# Nanobody design against a bacterial M4 metallopeptidase

The target is a bacterial metallopeptidase of the M4 family, a group of zinc-dependent proteases. The site consists of helical segments, including the family's HExxH motif, and the loops around them. The binder is a 123-residue nanobody (VHH).

Target sequence: FVALMPGIHCSCDNAFWNGEQMVFGDGDGEIFNRFTIAIDVVGHELTHGVTERTANLIYRGQSGALNESLSDVFGVLIKQYALRQTASEADWIIGAGLLMPDIKGVGLRSMQTPGTAYDDPALGKDPQSPTMAGYIDTQEDDGGVHYNSGIPNHAFYRAAVAIGGAAWEKTGRIWYRALIGGELAASADFATFAGLTVSVASADYGVGSSESKMVQQAWRDVGVLA

Starting nanobody: QVQLQESGGGLVQAGGSLRLSCAASGRIFSDLAMGWFRQAPGKEREFVTAIAWSGGSTNYADSVKGRFTISRDNAKNTAYLQMNSLKPEDTAVYYCAGSLFPNPTLERLYLYWGQGTQVTVSS

Folding the sequences together gives this model.
Amino acid sequence: FVALMPGIHCSCDNAFWNGEQMVFGDGDGEIFNRFTIAIDVVGHELTHGVTERTANLIYRGQSGALNESLSDVFGVLIKQYALRQTASEADWIIGAGLLMPDIKGVGLRSMQTPGTAYDDPALGKDPQSPTMAGYIDTQEDDGGVHYNSGIPNHAFYRAAVAIGGAAWEKTGRIWYRALIGGELAASADFATFAGLTVSVASADYGVGSSESKMVQQAWRDVGVLA
Amino acid sequence: QVQLQESGGGLVQAGGSLRLSCAASGRIFSDLAMGWFRQAPGKEREFVTAIAWSGGSTNYADSVKGRFTISRDNAKNTAYLQMNSLKPEDTAVYYCAGSLFPNPTLERLYLYWGQGTQVTVSS
């Protein structure tokens, strides 16, 4: 898991599929024993462990939706890394291939077009929205943590495509450093996280850099920043 | 690795009640919709009920509406099925299952399965 993100401290530069499970070397030898589970779903679950040990975002409301979004972001980055895809080549679908052909859908969630992953009588319609205009204020789902994660997901997608290249190299590094850097409060909302990602991009690439401007614009595009 | 374990099955007379529990291992529980399916002898496994990731939204098969109630306690990683007004037709092996989708009714959309617990309703 950790070795797939540049600049992360880990001895796990080996990840492989042995025909039944994905094997990761992260220093503790975790083995995932589900032949049909997509690698991005595995990455999503592992990222919950990272979040719990770092920012420990409260699993409710906007902080919970950020918690979910970070798991999707790093899940999809692990998939892109394994497939050697650039941001423009990737499908940005979480759980692609989990649906049988007779189910109308492409996966669990779309970061490129939140709300479009499925629409089938057996599943209902994907409830996510790409922007704050569609923010769901609810007590369900721990305050909408799976519903509203589409908004920061879409911001990551937009930043990654604008910056270009392999999404894990710059955009993923910015998000990872925002998560683990010690400045993200467990109660952070979308705007707090957005501001932190702009600050990290400025620190890494320069105040006024194209990278920092593209991260800021991505959050403006989804309605989190003004 | 997710493990699901049912408990609470048994023999009960018609009109009686049982409460089934489904305990999940691991922190993935909050990402799972939880469902109950049942299989009577010689029949296909059928959907009984489901509850969305963190509660609130539920689905029930028509045959159990008003009699069965699904609930979940995310702090205990446990889903529950309260079965009231039981009928001999409810006799089956009951399975709990977990799905990454919000609230599906088709069994092929459930990725994680328990081993089942027998419920027998006598006349």

All structures and binding effects here are model predictions, not experimental findings. Numbering is sequential along each chain and follows no antibody scheme. Every edit is in the binder, and each variant is built on and compared with the reference, the best design so far.

## 1. R108->W

Binder R108, in CDR3, lies against target M100 and forms a salt bridge with target D102. The predicted consequence of R108->W is weakened binding. The variant has no reliable pose, but losing the charge pair is a plausible cause. R108 stays.

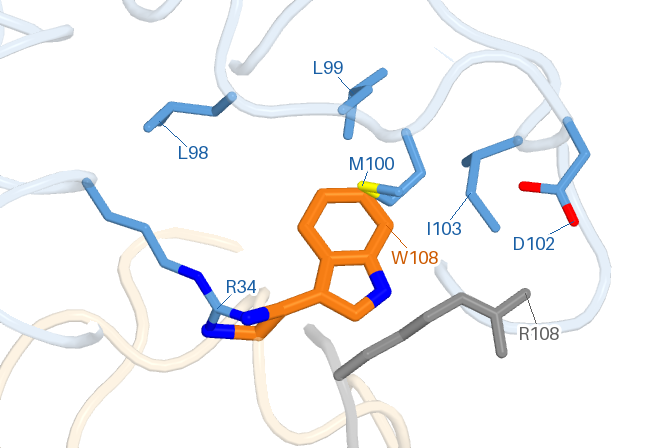
R108->W near target M100 and D102, with the old side chain gray, the new one orange and target residues blue. The close-ups each come from a single predicted structure, whose polar contacts are dashed; the text follows the consensus of the predictions, so the two can differ.

## 2. F101->I

Binder F101, in CDR3, sits in a largely hydrophobic pocket of target L99, G107, L108, Y118 and L123. F101->I is a predicted loss for binding. Its new contacts are uncertain, though a smaller, branched side chain probably fills the pocket less well than a ring. F101 stays.

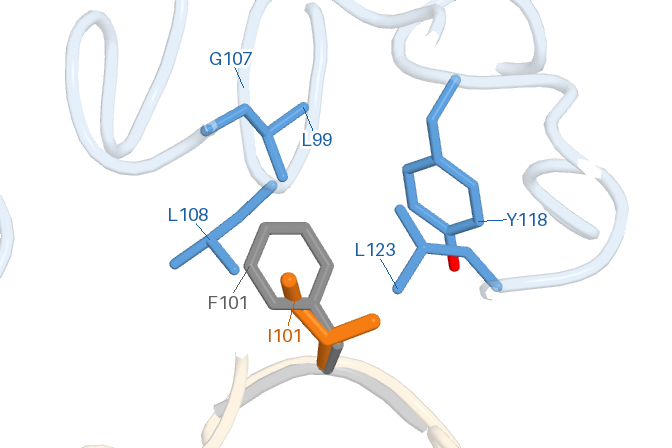
F101->I, laid onto the earlier pose, among target L99, L108, Y118 and L123.

## 3. G56->N

Binder G56, in CDR2, only grazes target E140. Against the reference, G56->N is a tie in predicted binding. The model cannot place the variant with confidence, so the tie says little about what asparagine does here. G56 stays.

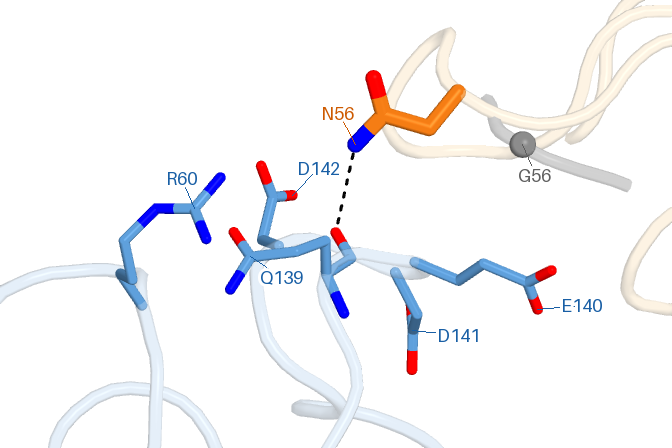
G56->N near target E140, D141 and D142.

## 4. P102->L

Binder P102, in CDR3, rests on target Y118. P102->L is worth a look because it impairs predicted binding. No dependable pose shows why. Leucine may give up proline's backbone restraint without adding a useful contact. The reference is unchanged.

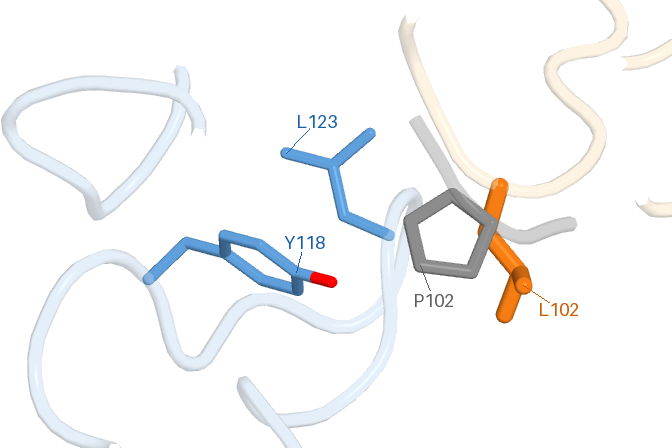
P102->L beside target Y118 and L123.

## 5. S54->F

Binder S54, in CDR2, touches target D141 and hydrogen-bonds to the backbone of target D141 and D142. The computed consequence of S54->F is weakened binding. The pose is unresolved, but a nonpolar ring without serine's hydroxyl seems a poor partner for this acidic loop. The edit is dropped.

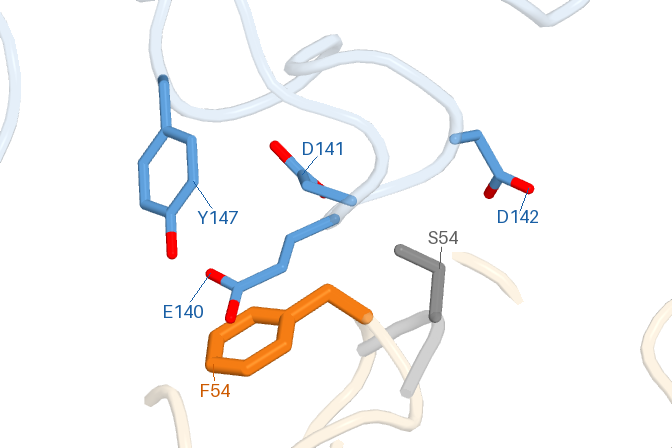
S54->F beside target E140, D141 and D142.

## 6. S54->K

This variant puts a positive charge in place of the same serine, which bonds to the backbone of target D141 and D142. S54->K is predicted to be binding-neutral. The lysine lies against target D142 and forms a salt bridge with it, which may just offset the lost hydrogen bonds. The reference keeps S54.

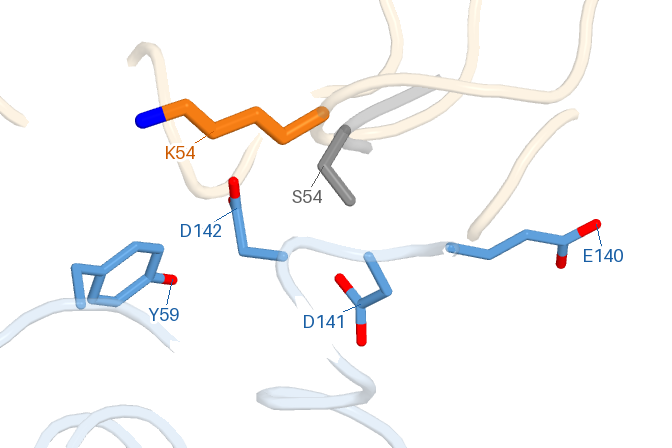
S54->K near target Y59, D141 and D142.

## 7. W53->H

Binder W53, in CDR2, contacts target D141 and H146. Between W53->H and the reference, predicted binding is about even. The pose shifts, and histidine keeps only the contact with target H146, suggesting that the one with D141 adds little. W53 stays.

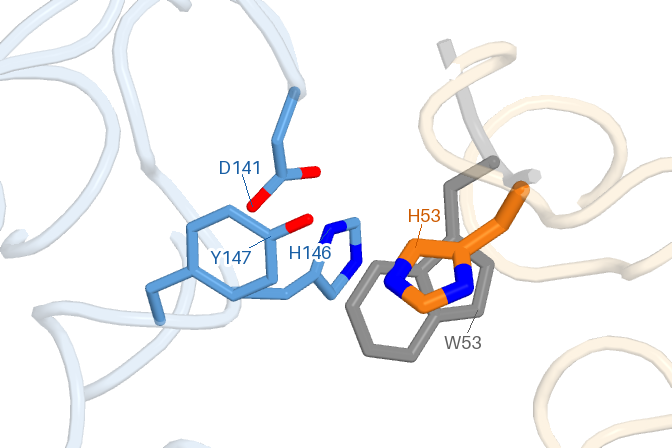
W53->H beside target D141, H146 and Y147.

## 8. W53->L

Here an aliphatic side chain replaces the tryptophan lying against target D141 and H146. W53->L is notable for leaving predicted binding about where it was. Leucine also retains the contact with target H146, so an aromatic ring appears optional. The edit is not carried forward.

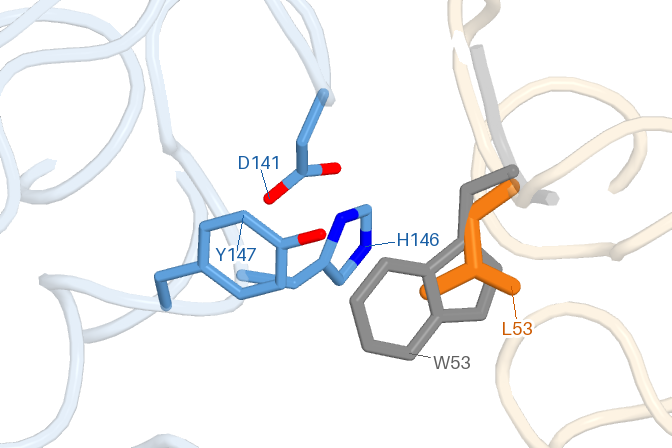
W53->L near target D141, H146 and Y147.

## 9. R27->N

Binder R27, in CDR1, leans on target H48. The predicted consequence of R27->N is strengthened binding. Asparagine merely brushes target E45, H48 and G49, and binder R108 loses its contact with target M100. These contacts do not explain the gain. The variant becomes the reference.

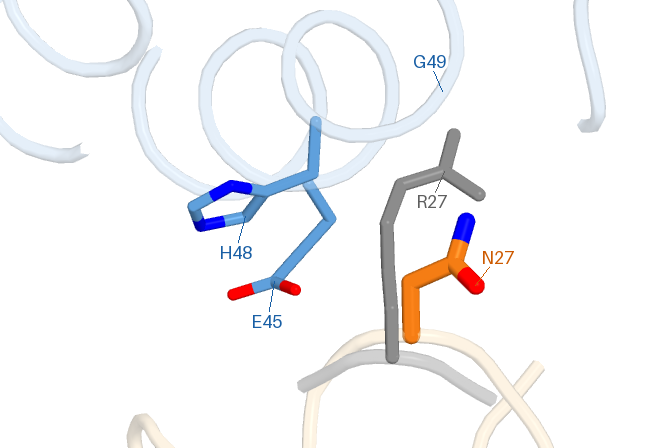
R27->N near target E45, H48 and G49, with the old binder laid onto the new pose.

## 10. L100->I

Binder L100, in CDR3, nestles against target V41 and L108. L100->I is a large predicted loss for binding, and the variant cannot be placed reliably. The two side chains are isomers, so shape is the likely issue: isoleucine branches closer to the backbone, where there may be no room. L100 stays.

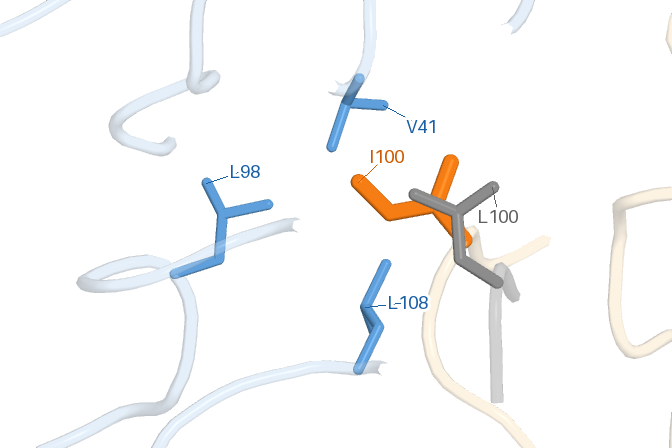
L100->I among target V41, L98 and L108.

## 11. S54->R

The reference, now carrying N27, still has S54 bonded to the backbone of target D141 and D142. Comparing S54->R with it, the predicted advantage goes to the variant.

The pose shifts. Arginine forms a salt bridge with target D142 and lies along target Y59, D141 and D142, while binder R108 regains its contact with target M100. Lysine made the same bridge and only tied, so arginine's greater reach and broad, flat tip may matter as well as its charge. R54 is carried forward.

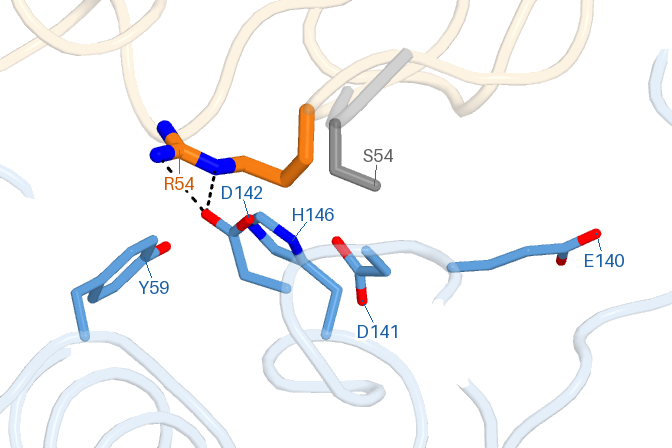
S54->R among target Y59, D141 and D142.

## 12. S30->Y

Binder S30, in CDR1, touches target Y59. S30->Y merits attention because it improves predicted binding. Tyrosine keeps that contact, reaches target H48 and hydrogen-bonds to target E52. The added contacts appear to outweigh the loss of a hydrogen bond between binder D31 and target Y59. Y30 joins the reference.

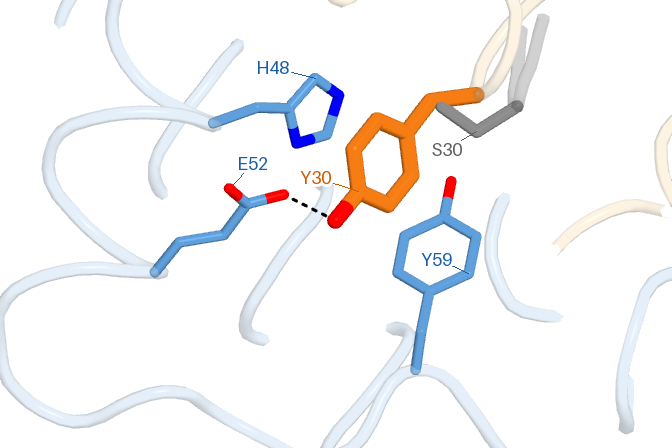
S30->Y beside target H48, E52 and Y59.

## 13. D31->L

Binder D31, in CDR1, hydrogen-bonds to target H44, H48 and H146, but also sits near the like charges of target E45 and E68. The modelled consequence of D31->L is greatly weakened binding, with no trustworthy pose. Leucine cannot bond to the histidines, and that probably costs far more than removing the repulsion saves. D31 stays.

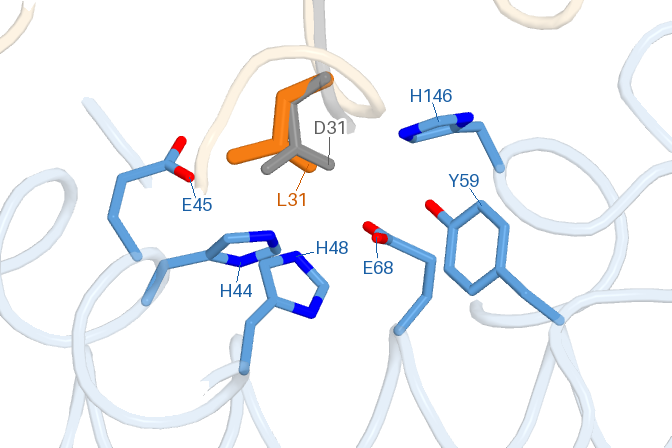
D31->L, laid onto the earlier pose, among target H44, E45, H48, E68 and H146.

## 14. L100->V, R108->H and L109->I

All three edits are in CDR3. Binder L100 contacts target V41 and L108, binder R108 pairs with target D102, and binder L109 rests on target L123. The combination is a large predicted loss for binding.

The pose is uncertain, and no single edit can be blamed. Valine shares the early branching of the isoleucine in variant 10, and a short, mostly neutral histidine is unlikely to keep the salt bridge. None of the edits is kept.

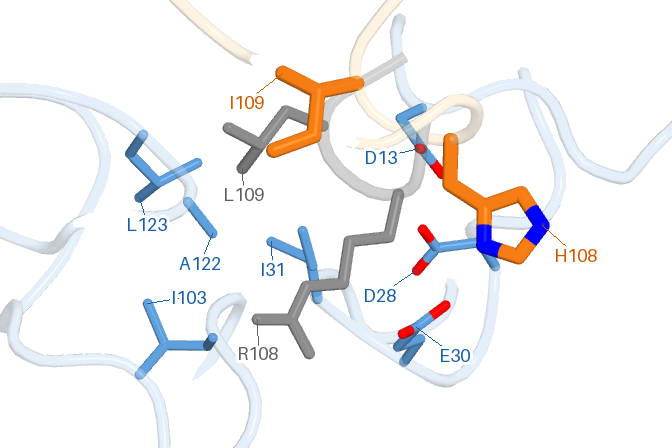
R108->H and L109->I near target I103, A122 and L123.

## 15. Y30->K, F101->W and P102->R

Binder Y30 lies against target H48 and Y59 and bonds to target E52. Binder F101 occupies the pocket of target L99, L108, Y118 and L123, and binder P102 touches target Y118. Against the reference, the variant has a large advantage in predicted binding.

Binder K30 keeps the contacts with target H48 and Y59 but not the bond to E52. Binder W101 retains the pocket contacts, adds target L98 and G107, and hydrogen-bonds to the G107 backbone. Binder R102 forms a salt bridge with target E140 and both touches and hydrogen-bonds to target Y147. A fuller pocket and a new charge pair could each help, but the edits' shares cannot be separated. All three are carried forward.

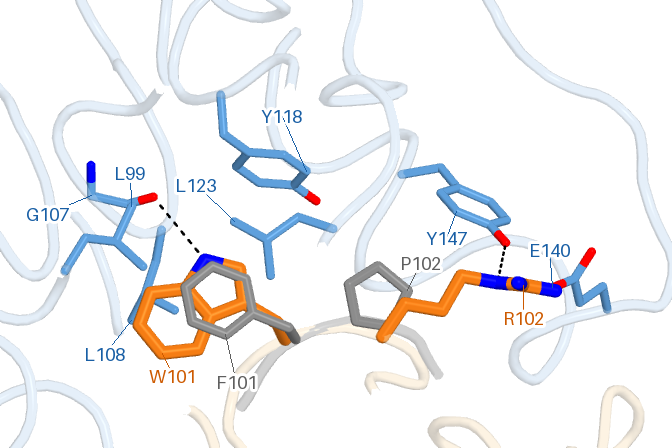
F101->W and P102->R with target L99, G107, L108, Y118, E140 and Y147.

## 16. W53->S, R54->L and R102->Y

Binder W53 now rests on target H146 and Y147. Binder R54 contacts target Y59 and D141 and pairs with D142, while binder R102 engages target E140 and Y147. This set is of interest because it severely impairs predicted binding.

No firm pose emerges. Losing both salt bridges to the acidic loop is a likely cause, though the much smaller side chain at binder position 53 may also contribute. The reference is unchanged.

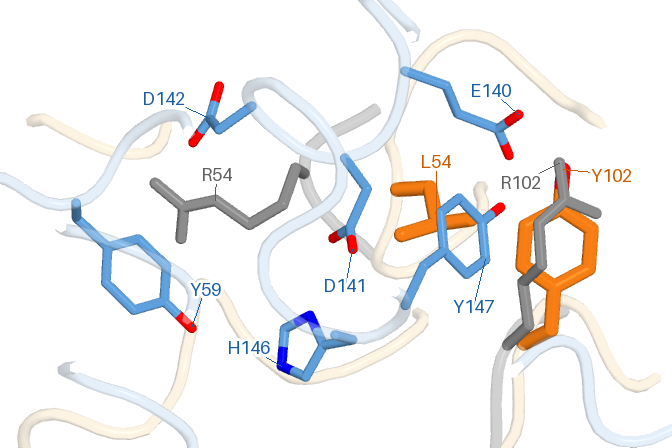
R54->L and R102->Y, laid onto the earlier pose, near target Y59, E140, D142 and Y147.

## 17. R102->K

Binder R102 pairs with target E140, and both bonds to and lies against target Y147. The predicted consequence of R102->K is preserved binding. Lysine keeps the salt bridge and the hydrogen bond but not the packing on target Y147, so that packing seems dispensable. R102 stays.

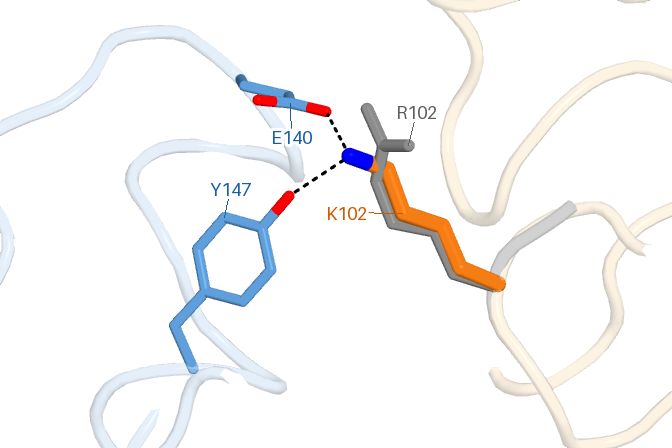
R102->K beside target E140 and Y147.

## The best design

Variant 15 is the best overall, with a confidently modelled interface and far better predicted binding than the start. It differs from the starting nanobody by R27->N, S30->K, S54->R, F101->W and P102->R.

Final nanobody: QVQLQESGGGLVQAGGSLRLSCAASGNIFKDLAMGWFRQAPGKEREFVTAIAWRGGSTNYADSVKGRFTISRDNAKNTAYLQMNSLKPEDTAVYYCAGSLWRNPTLERLYLYWGQGTQVTVSS

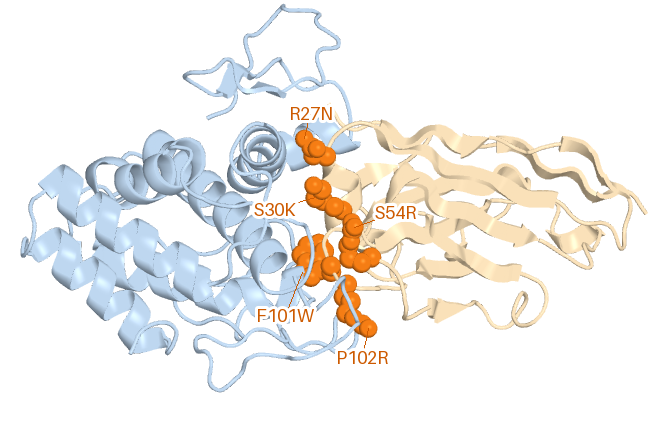
The final complex, with the target pale blue, the binder pale orange and the side chains that differ from the start as orange spheres.

## What this target wants from a binder

The predictions favor a hydrophobic CDR3 anchor. Binder position 100 prefers leucine against target V41 and L108. Position 101 suits a large aromatic in the pocket around target L99, Y118 and L123, although tryptophan was tried only alongside other edits.

They also favor long, positive side chains facing the target's acidic loop residues: arginine at binder position 54 for target D142, arginine or lysine at 102 for target E140, and arginine at 108 for target D102.

In CDR1, the predictions favor keeping binder D31 against the target's histidines despite the acids nearby. Asparagine does better than arginine at binder position 27, for unclear reasons, and the better designs have a side chain at 30 long enough to reach target H48 as well as Y59. Binder position 53 tolerates tryptophan, histidine or leucine against target H146.

The edits to avoid, by these predictions, are side chains that branch near the backbone at binder positions 100 and 101, leucine at 102, and hydrophobic replacements for the polar or charged residues at 31, 54 and 108.